# Side-chain swaps in a minibinder against a nucleotidyltransferase domain

The surface this binder covers is mostly helical, with a short stretch of strand at one edge and a mix of aromatic, aliphatic and charged side chains. It belongs to a polymerase beta nucleotidyltransferase domain-containing protein from Thermoprotei. The binder is a helical protein of 70 residues. All structures and outcomes here come from computation, with no affinity measured.

Target: MQKTSKASYVVKIFEEVDWTGLGIHLAIIHGSFIRDERPRDVDMILVIDKTYDEDETVIKIMRIVEERTGLEADIYIIQDPAEANCFLIWEALRNGIILYQDPVGREVLVKTINICYDFMLSREKLRYTETMIERYDKNVA

Starting binder: SKSKKEQEEFVQKLAEKNRDMLREAFKLTPPETLEKLINKGKAAIKKNPKAKDVVAFHFQALLKVIEASQ

Predicted structure:
């Protein structure tokens, strides 16, 4: 089985999940489950509707993941895009699969992408400043 | 030479095909925010060329969101 069919396999595992009925606006699967032949867990990013109990919803998702994969779910919830874990979001978008997305989830995800872009650019600017300081220190006798 | 011209024409045709997807991706971001992000990207690349990878990935991430909406 070739690697390009992994995405189809993953999508099929979670086919027929009632994301909307569970209060989910966004579900991304990422991490070792996508990359490895024998993953240890299932990494997921969720956006959960504000009217749903977050703890109960997470428990329901973890049960579904365990029933369908035999693995524990490792769930990250985007609550406030301004405080998101940008390294995690960046990795999930690079190598992950969006299993479900409605308009609310899309809006939250795009806002998060834009904020994390700003954060990642600022990190590169800081690395440039550190490089320039190192060059100056070498040239000052 | 003709091979350079042929490569430029291929890239231009690919960009035109993707233009509508890029327009949709940018509509998901308010115009004022988009201008700010673009200008920050340009300034970052000018100071550190490695920042182009962050800019490129930003566009790829937005396209992924649009493709998932189809």
């Amino acid at each position: 089985m070739q690697k390009t069919s992994k995405a189809s396999y993953v999508v099929k595992i979670f086919e027929e999940v009632d994301w909307t009925g569970l209060g989910i606006h966004l579900a991304i699967i990422h991490g070792s489950f996508i990359r490895d032949e024998r993953p240890r867990d299932v990494d997921m990013i969720l956006v959960i509707d504000k009217t749903y109990d977050e703890d109960e919803t997470v428990i329901k998702i973890m049960r579904i993941v365990e029933e369908r994969t035999g693995l524990e779910a490792d769930i990250y919830i985007i609550q406030d895009p301004a405080e998101a874990n940008c390294f995690l979001i960046w990795e999930a978008l690079r190598n992950g699969i969006i299993l479900y997305q409605d308009p609310v989830g899309r809006e939250v995800l795009v806002k998060t992408i834009n904020i994390c872009y700003d954060f990642m650019l600022s990190r590169e600017k800081l690395r440039y400043t550190e490089t320039m300081i190192e060059r100056y220190d070498k040239n000052v006798a | 030479s003709k091979s350079k011209k042929e490569q430029e024409e291929f890239v231009q045709k690919l960009a035109e095909k993707n233009r509508d997807m890029l327009r949709e991706a940018f509509k998901l971001t308010p115009p004022e925010t988009l201008e700010k992000l673009i200008n920050k990207g340009k300034a970052a690349i000018k100071k550190n060329p490695k920042a182009k990878d962050v800019v490129a990935f930003h566009f790829q991430a937005l396209l992924k969101v649009i493709e998932a909406s189809q």

The binder's fourth helix lies along the target from Trp90 and Leu93 to Tyr117 and Leu121, while its second and third helices add flanking contacts. Each trial swaps binder residues and is compared with the working design, the best so far, which is initially the starting sequence.

## Trial 1: Leu28→Ser/Leu37→Tyr/Leu62→Lys

These swaps lower predicted affinity and are dropped. Ser28 gives up leucine's contacts with target Arg106 and Val110, and Lys62 trades Val110 for a hydrogen bond to Asn114. Tyr37 keeps its neighbours and also bonds to Asn114. The new bonds may not repay the lost nonpolar contact.

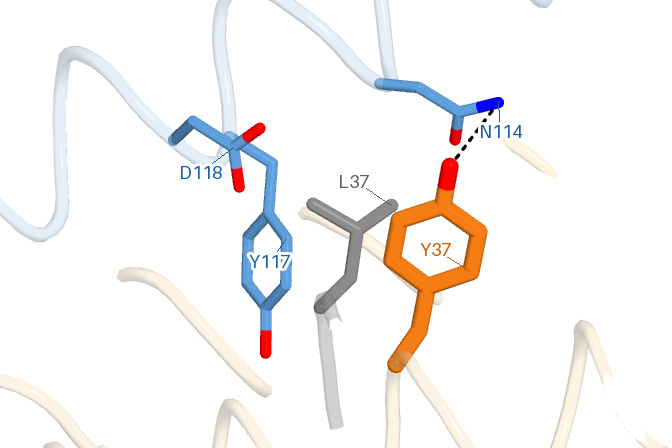
Leu37→Tyr beside target Asn114, Tyr117 and Asp118, with the old side chain gray, the new one orange and target residues blue. Throughout, dashed lines are the polar contacts of just the one model drawn; the discussion ignores those that don't recur across predictions.

## Trial 2: Leu28→Asp

With aspartate here, the design is expected to be a much weaker binder, and no reliable complex is modelled. Leucine rests against target Arg106 and Val110. A carboxylate is costly to strip of water, which probably makes it a poor partner for the valine, despite the nearby arginine.

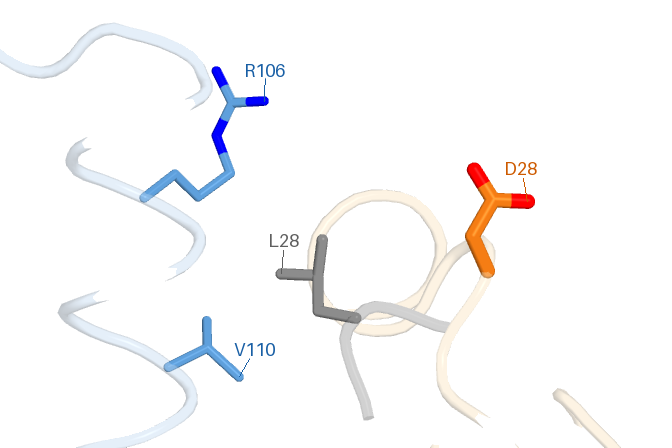
Leu28→Asp overlaid on the earlier pose, near target Arg106 and Val110.

## Trial 3: Ala68→Ile

Predicted affinity is lower with isoleucine. Alanine, late in the fourth helix, fits against target Ile98. The larger side chain makes no lasting contact, and binder Ser69 loses its hydrogen bond to target Gln101, suggesting that there is little spare room.

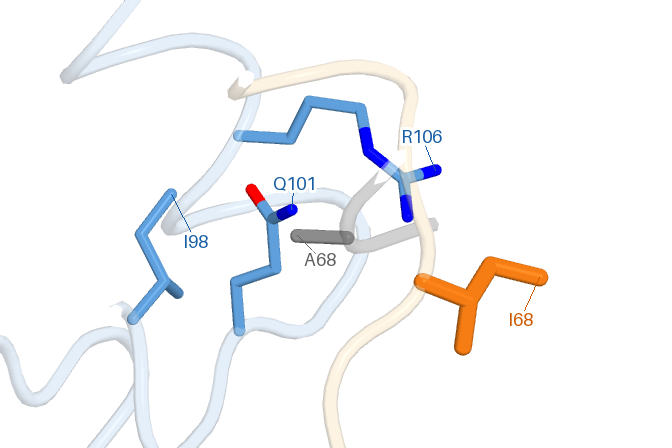
Ala68→Ile with target Ile98, Gln101 and Arg106.

## Trial 4: Leu28→Val

Valine leaves predicted affinity about the same, so leucine stays. The shorter side chain still meets target Val110 and touches Glu107 instead of Arg106, while binder Gly41 gains a backbone hydrogen bond to target Tyr117. Keeping a nonpolar group against Val110 seems sufficient here.

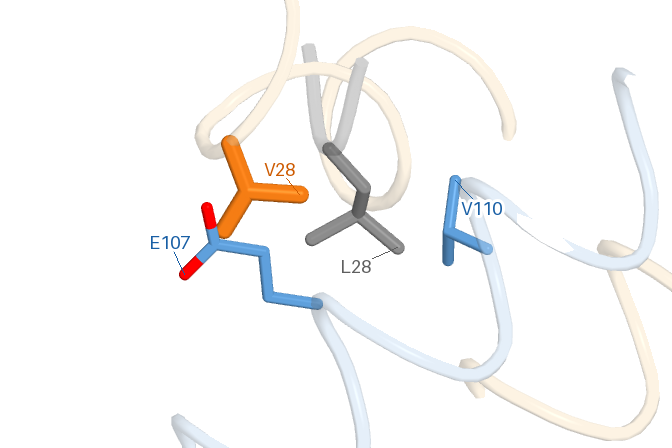
Leu28→Val near target Glu107 and Val110, with the old binder overlaid on the new pose.

## Trial 5: Phe57→His

The histidine variant is expected to be a weaker binder. Phenylalanine, in the fourth helix, spans target Trp90, Leu93 and Arg94, whereas histidine reaches only Trp90. The smaller, more polar ring probably covers this patch less well, and minor contact gains elsewhere do not compensate.

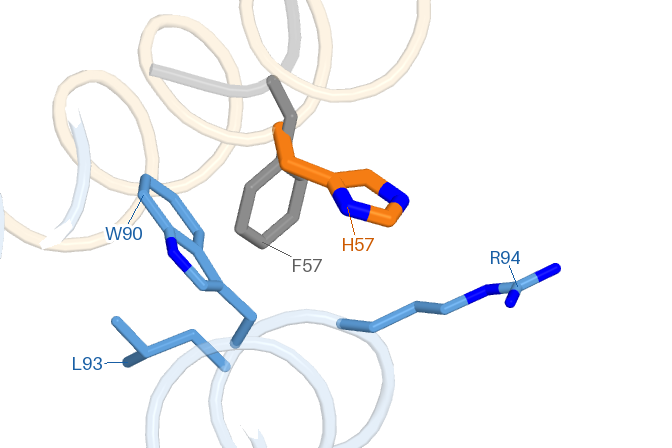
Phe57→His with target Trp90, Leu93 and Arg94.

## Trial 6: Ser69→Ala

Predicted affinity is essentially unchanged, and the swap is not adopted. Serine, in the binder's tail, hydrogen-bonds to target Gln101 and Arg106, while alanine simply leans on Arg106. Such bonds may add little when water can take their place.

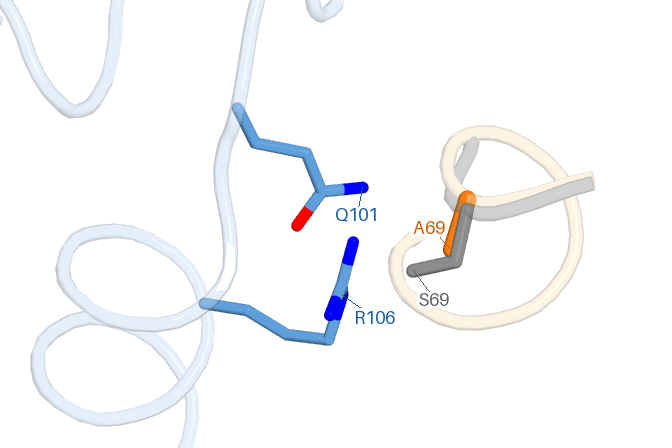
Ser69→Ala beside target Gln101 and Arg106.

## Trial 7: Leu28→Arg/Ala51→Pro/His58→Tyr

This combination is expected to be a far weaker binder, and its placement is uncertain. Arg28 brings positive charge toward target Arg106, Pro51 could strain the fourth helix, and Tyr58 enlarges a residue that meets target Asn114 and Tyr117. Any of these might contribute.

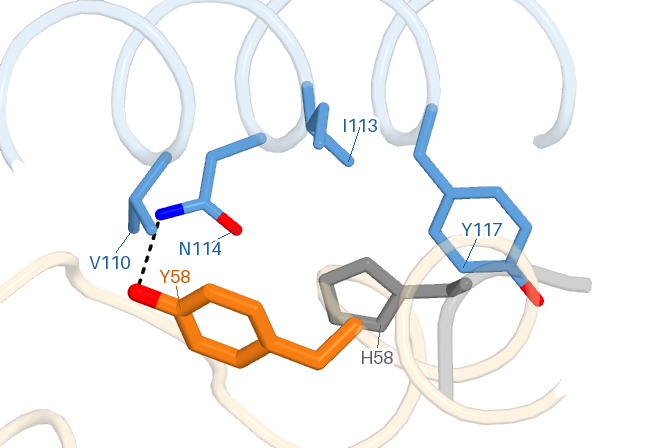
His58→Tyr with target Val110, Ile113, Asn114 and Tyr117.

## Trial 8: Val65→Asn

Asparagine makes predicted affinity much lower, leaving no trustworthy model of the complex. Valine nestles against target Arg106 and Leu109, beside a backbone hydrogen bond to Gln101. An amide of similar size would likely sit there with its own hydrogen-bonding needs unmet.

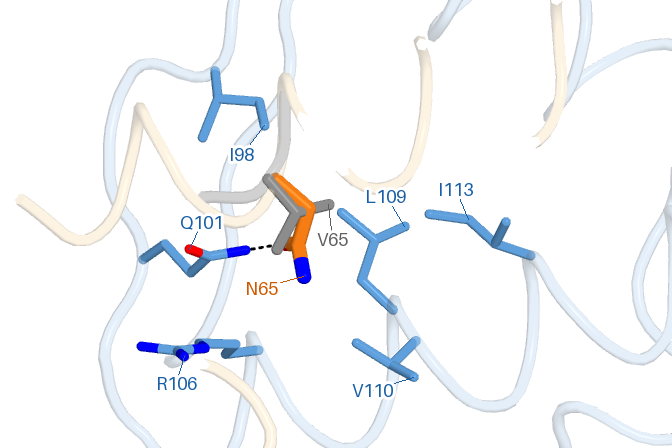
Val65→Asn among target Ile98, Gln101, Arg106 and Leu109.

## Trial 9: Leu28→Ile/Asn48→Glu/Leu62→Lys

Together these give a design expected to be a weaker binder. Both Ile28 and Lys62 lose contact with target Val110, though the lysine bonds to Asn114. Glu48, in a loop, replaces a hydrogen bond to target Glu124 with a meeting of like charges. Uncovering Val110 and charge repulsion are both plausible costs.

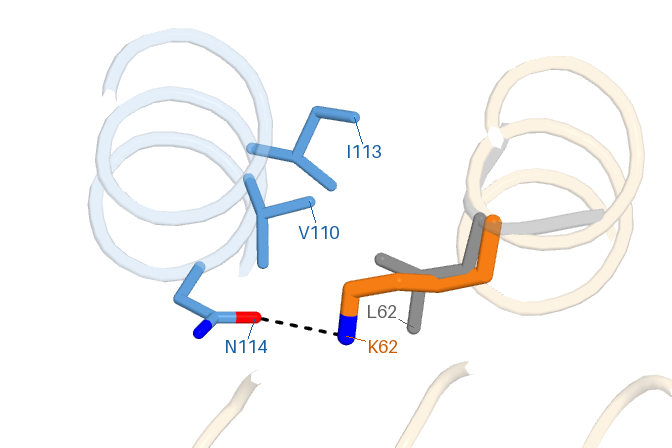
Leu62→Lys with target Val110, Ile113 and Asn114.

## Trial 10: Ala68→Lys

Predicted affinity is far lower with lysine. It keeps contact with target Ile98 and adds a hydrogen bond to that residue's backbone, but the binder shifts position. As with isoleucine, the likely problem is too much side chain for the space.

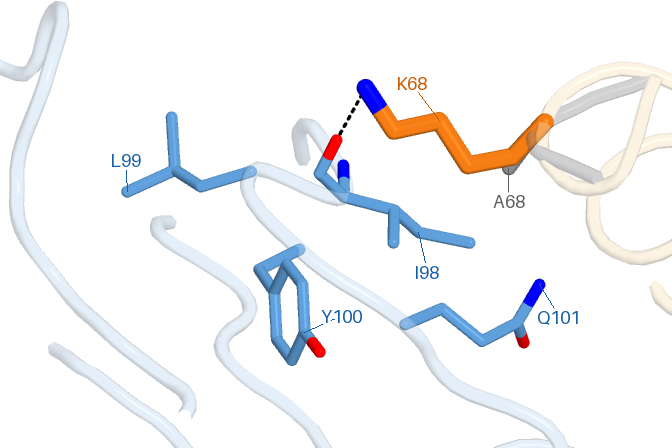
Ala68→Lys beside target Ile98, Leu99, Tyr100 and Gln101.

## Trial 11: Ser69→Pro

Proline makes no appreciable difference to predicted affinity, and serine remains. The hydrogen bonds to target Gln101 and Arg106 give way to glancing contact with Ile98 and Gln101. This supports the idea that the tail's polar bonds are dispensable.

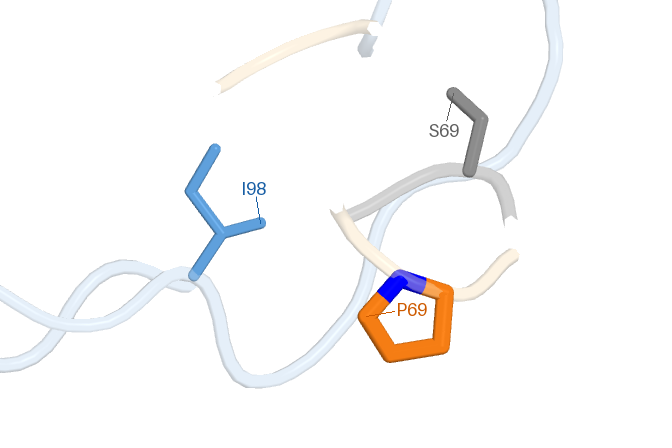
Ser69→Pro near target Ile98, with the old binder overlaid on the new pose.

## Trial 12: Leu37→Glu/Gly41→Ala/His58→Tyr

Predicted affinity holds roughly level, so the working design stands. Glu37 loses leucine's close contacts and, like Ala41, only grazes target Tyr117. Tyr58 preserves histidine's interactions with target Asn114 and Tyr117 and also reaches Ile113. Gains and losses may cancel, and tyrosine at least fits in this setting.

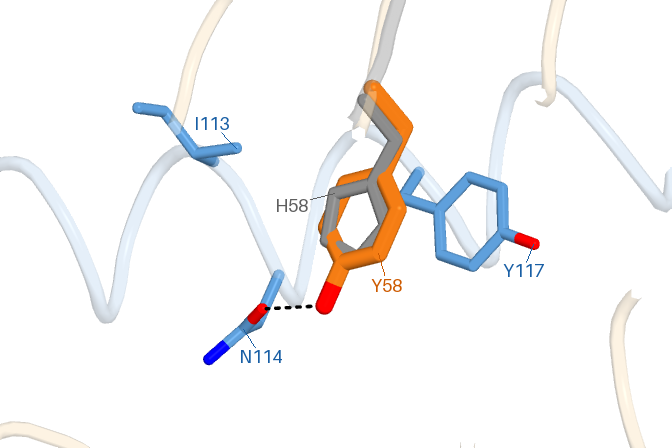
His58→Tyr against target Ile113, Asn114 and Tyr117.

## Trial 13: Val55→Ser/Leu62→Ile/Lys64→Met

The result is expected to be a much weaker binder, with no dependable docked arrangement. All the swaps lie in the fourth helix. Ser55 removes a nonpolar partner of target Tyr117, Ile62 changes the shape facing Val110 and Ile113, and Met64 lacks the amine that bonds to the backbone of Leu93 and Gly96. Their effects cannot be separated.

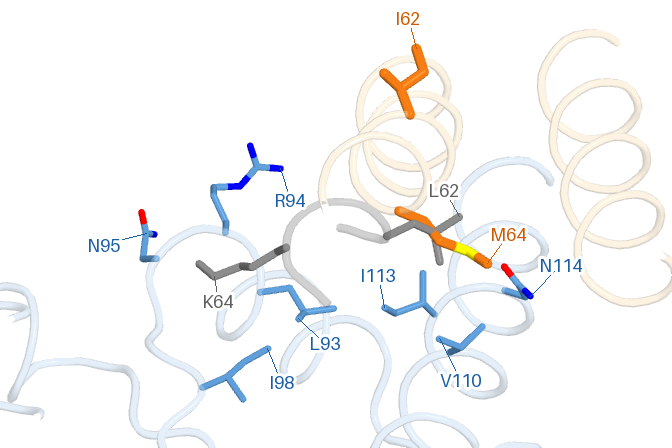
Leu62→Ile/Lys64→Met overlaid on the earlier pose, near target Leu93, Ile98, Val110 and Ile113.

## Trial 14: Lys13→Gln/Leu14→Met/Val54→Ile

Predicted affinity is higher with these swaps, and this becomes the working design. Ile54 meets target Tyr117, Met120, Leu121 and Glu124 just as valine does, perhaps filling the space more fully. Binder Lys40 gains a hydrogen bond to target Ser122. Positions 13 and 14 stay off the interface but could act through the fold, so isoleucine cannot take sole credit.

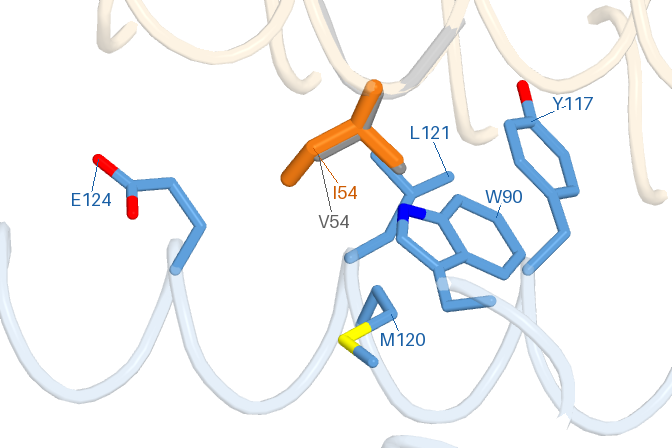
Val54→Ile among target Trp90, Tyr117, Met120, Leu121 and Glu124.

## Trial 15: Lys2→Val/Ala25→Phe/Thr33→Glu

Against the new working design, this variant is expected to be a weaker binder. None of the original residues has a stable target contact, and of the replacements only Phe25 brushes target Val110. Binder Leu62 loses its contact with that valine, possibly crowded by the ring.

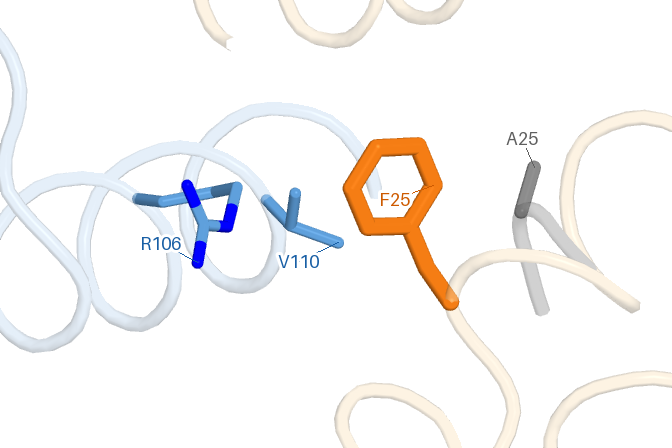
Ala25→Phe near target Arg106 and Val110, with the old binder overlaid on the new pose.

## Trial 16: Lys4→Glu

This charge reversal lowers predicted affinity. Position 4, in the first helix, does not engage the target in either form. Even so, binder Leu28, Thr29 and Lys40 lose contacts with target Val110, Asn114 and Asp118, respectively. No direct interaction explains the effect.

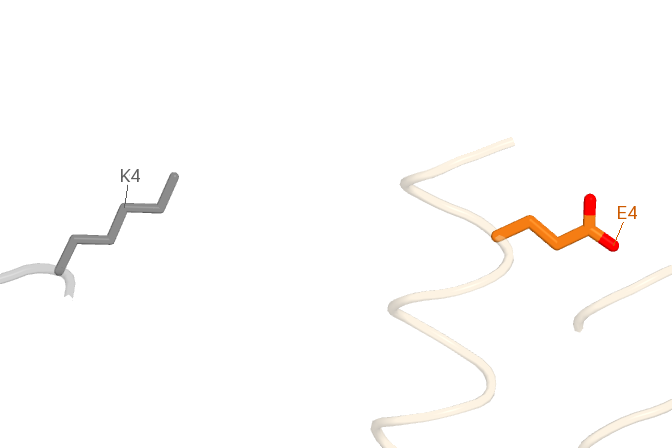
Lys4→Glu, with the old binder overlaid on the new pose and no target residue close enough to draw.

## Trial 17: Leu37→Ala/Lys40→Leu/Ala61→Phe

Predicted affinity is much lower, and the model cannot place the binder reliably. Ala37 shortens a side chain lying against target Asn114 and Tyr117. Leu40 cannot form lysine's salt bridge to Asp118 or its bond to Ser122, and Phe61 brings a large ring where alanine meets Ile113. Lost pairing and crowding are both candidates.

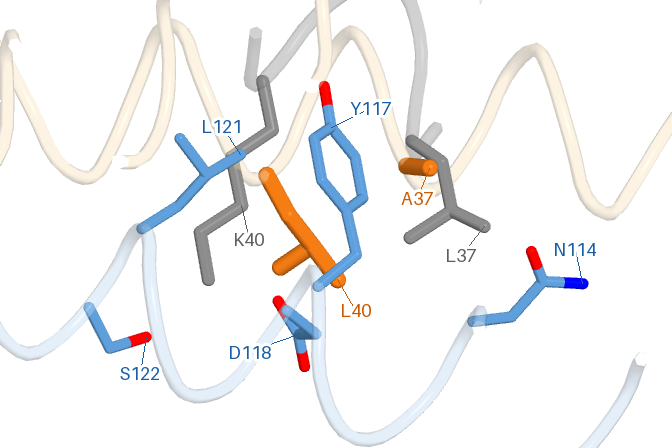
Leu37→Ala/Lys40→Leu overlaid on the earlier pose, near target Asn114, Tyr117, Asp118 and Ser122.

## Trial 18: Leu28→Ala/Thr29→Pro/Leu62→Phe

This trio is expected to make a far weaker binder. Ala28 lets go of target Arg106 and Val110, and Pro29 loses threonine's hydrogen bond to Asn114. Phe62 keeps Val110 and Ile113 and adds Asn114, but binder Lys40 loses contacts with target Asp118 and Ser122. The bulkier ring may disturb how the neighbouring helices sit.

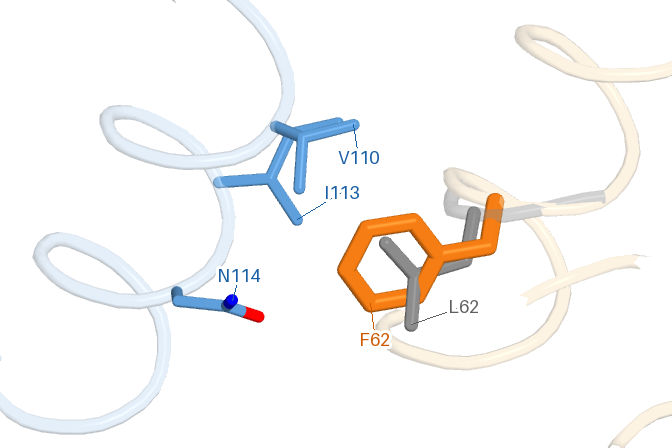
Leu62→Phe against target Val110, Ile113 and Asn114.

## Trial 19: Glu16→Pro

With proline, the design is expected to be a stronger binder, and the swap is kept. Position 16 stays clear of the target, early in the second helix, where proline might stiffen the backbone. Binder Lys40, Ala44 and Lys64 gain contacts with target Tyr117, Leu121 and Ile98, respectively, while binder Leu28 and Thr29 lose theirs. The benefit appears indirect, and its cause is uncertain.

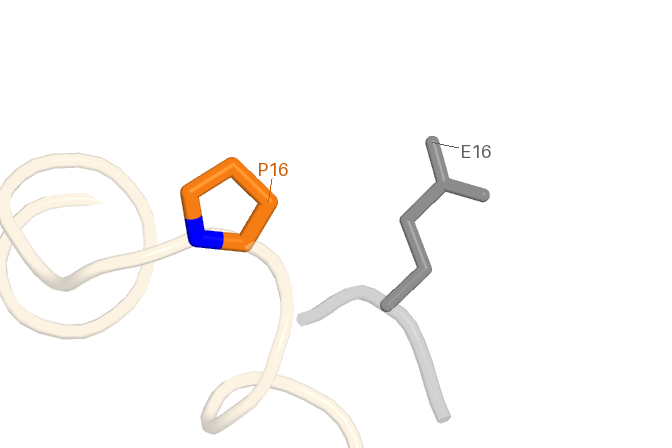
Glu16→Pro, with the old binder overlaid on the new pose and no target residue close enough to draw.

## The resulting design

The best design carries Lys13→Gln/Leu14→Met/Glu16→Pro/Val54→Ile. Its predicted affinity is far higher than that of the starting binder, and its interface is modelled with confidence.

Final binder: SKSKKEQEEFVQQMAPKNRDMLREAFKLTPPETLEKLINKGKAAIKKNPKAKDIVAFHFQALLKVIEASQ

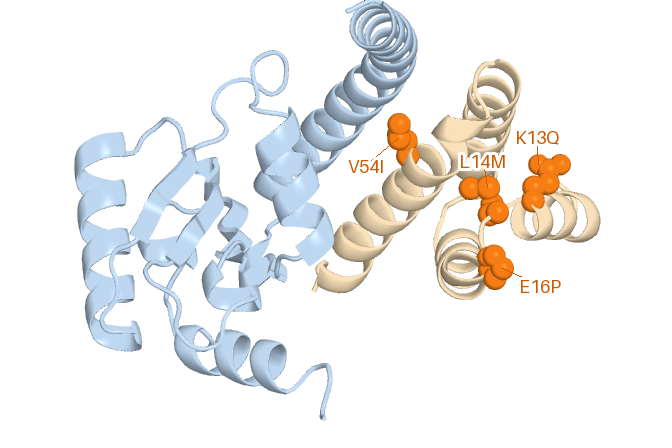
The whole final complex, with the target pale blue, the binder pale orange and side chains that differ from the start as orange spheres.

## What this target wants from a binder

The predictions favor a close, largely nonpolar fit along the binder's fourth helix. Single swaps support phenylalanine at 57 over target Trp90, Leu93 and Arg94, a nonpolar residue at 65 against Arg106 and Leu109, and a small one at 68 beside Ile98. More polar replacements at 57 and 65, and bulk at 68, are best avoided.

Evidence from combined swaps is less certain. It favors isoleucine at 54 and valine at 55 near target Tyr117, alanine at 61, and leucine at 62. Position 58 accommodates histidine or tyrosine, each bonding to target Asn114. Binder Lys40, paired with target Asp118, and Lys64, bonded to the target's backbone, look worth keeping, whereas the hydrogen bonds of binder Ser69 seem optional.

Where position 28 faces target Val110, the predictions favor leucine or valine over aspartate, although the best design does without that contact. Away from the interface, they favor proline at 16 and lysine over glutamate at 4, so the binder's scaffold deserves attention too.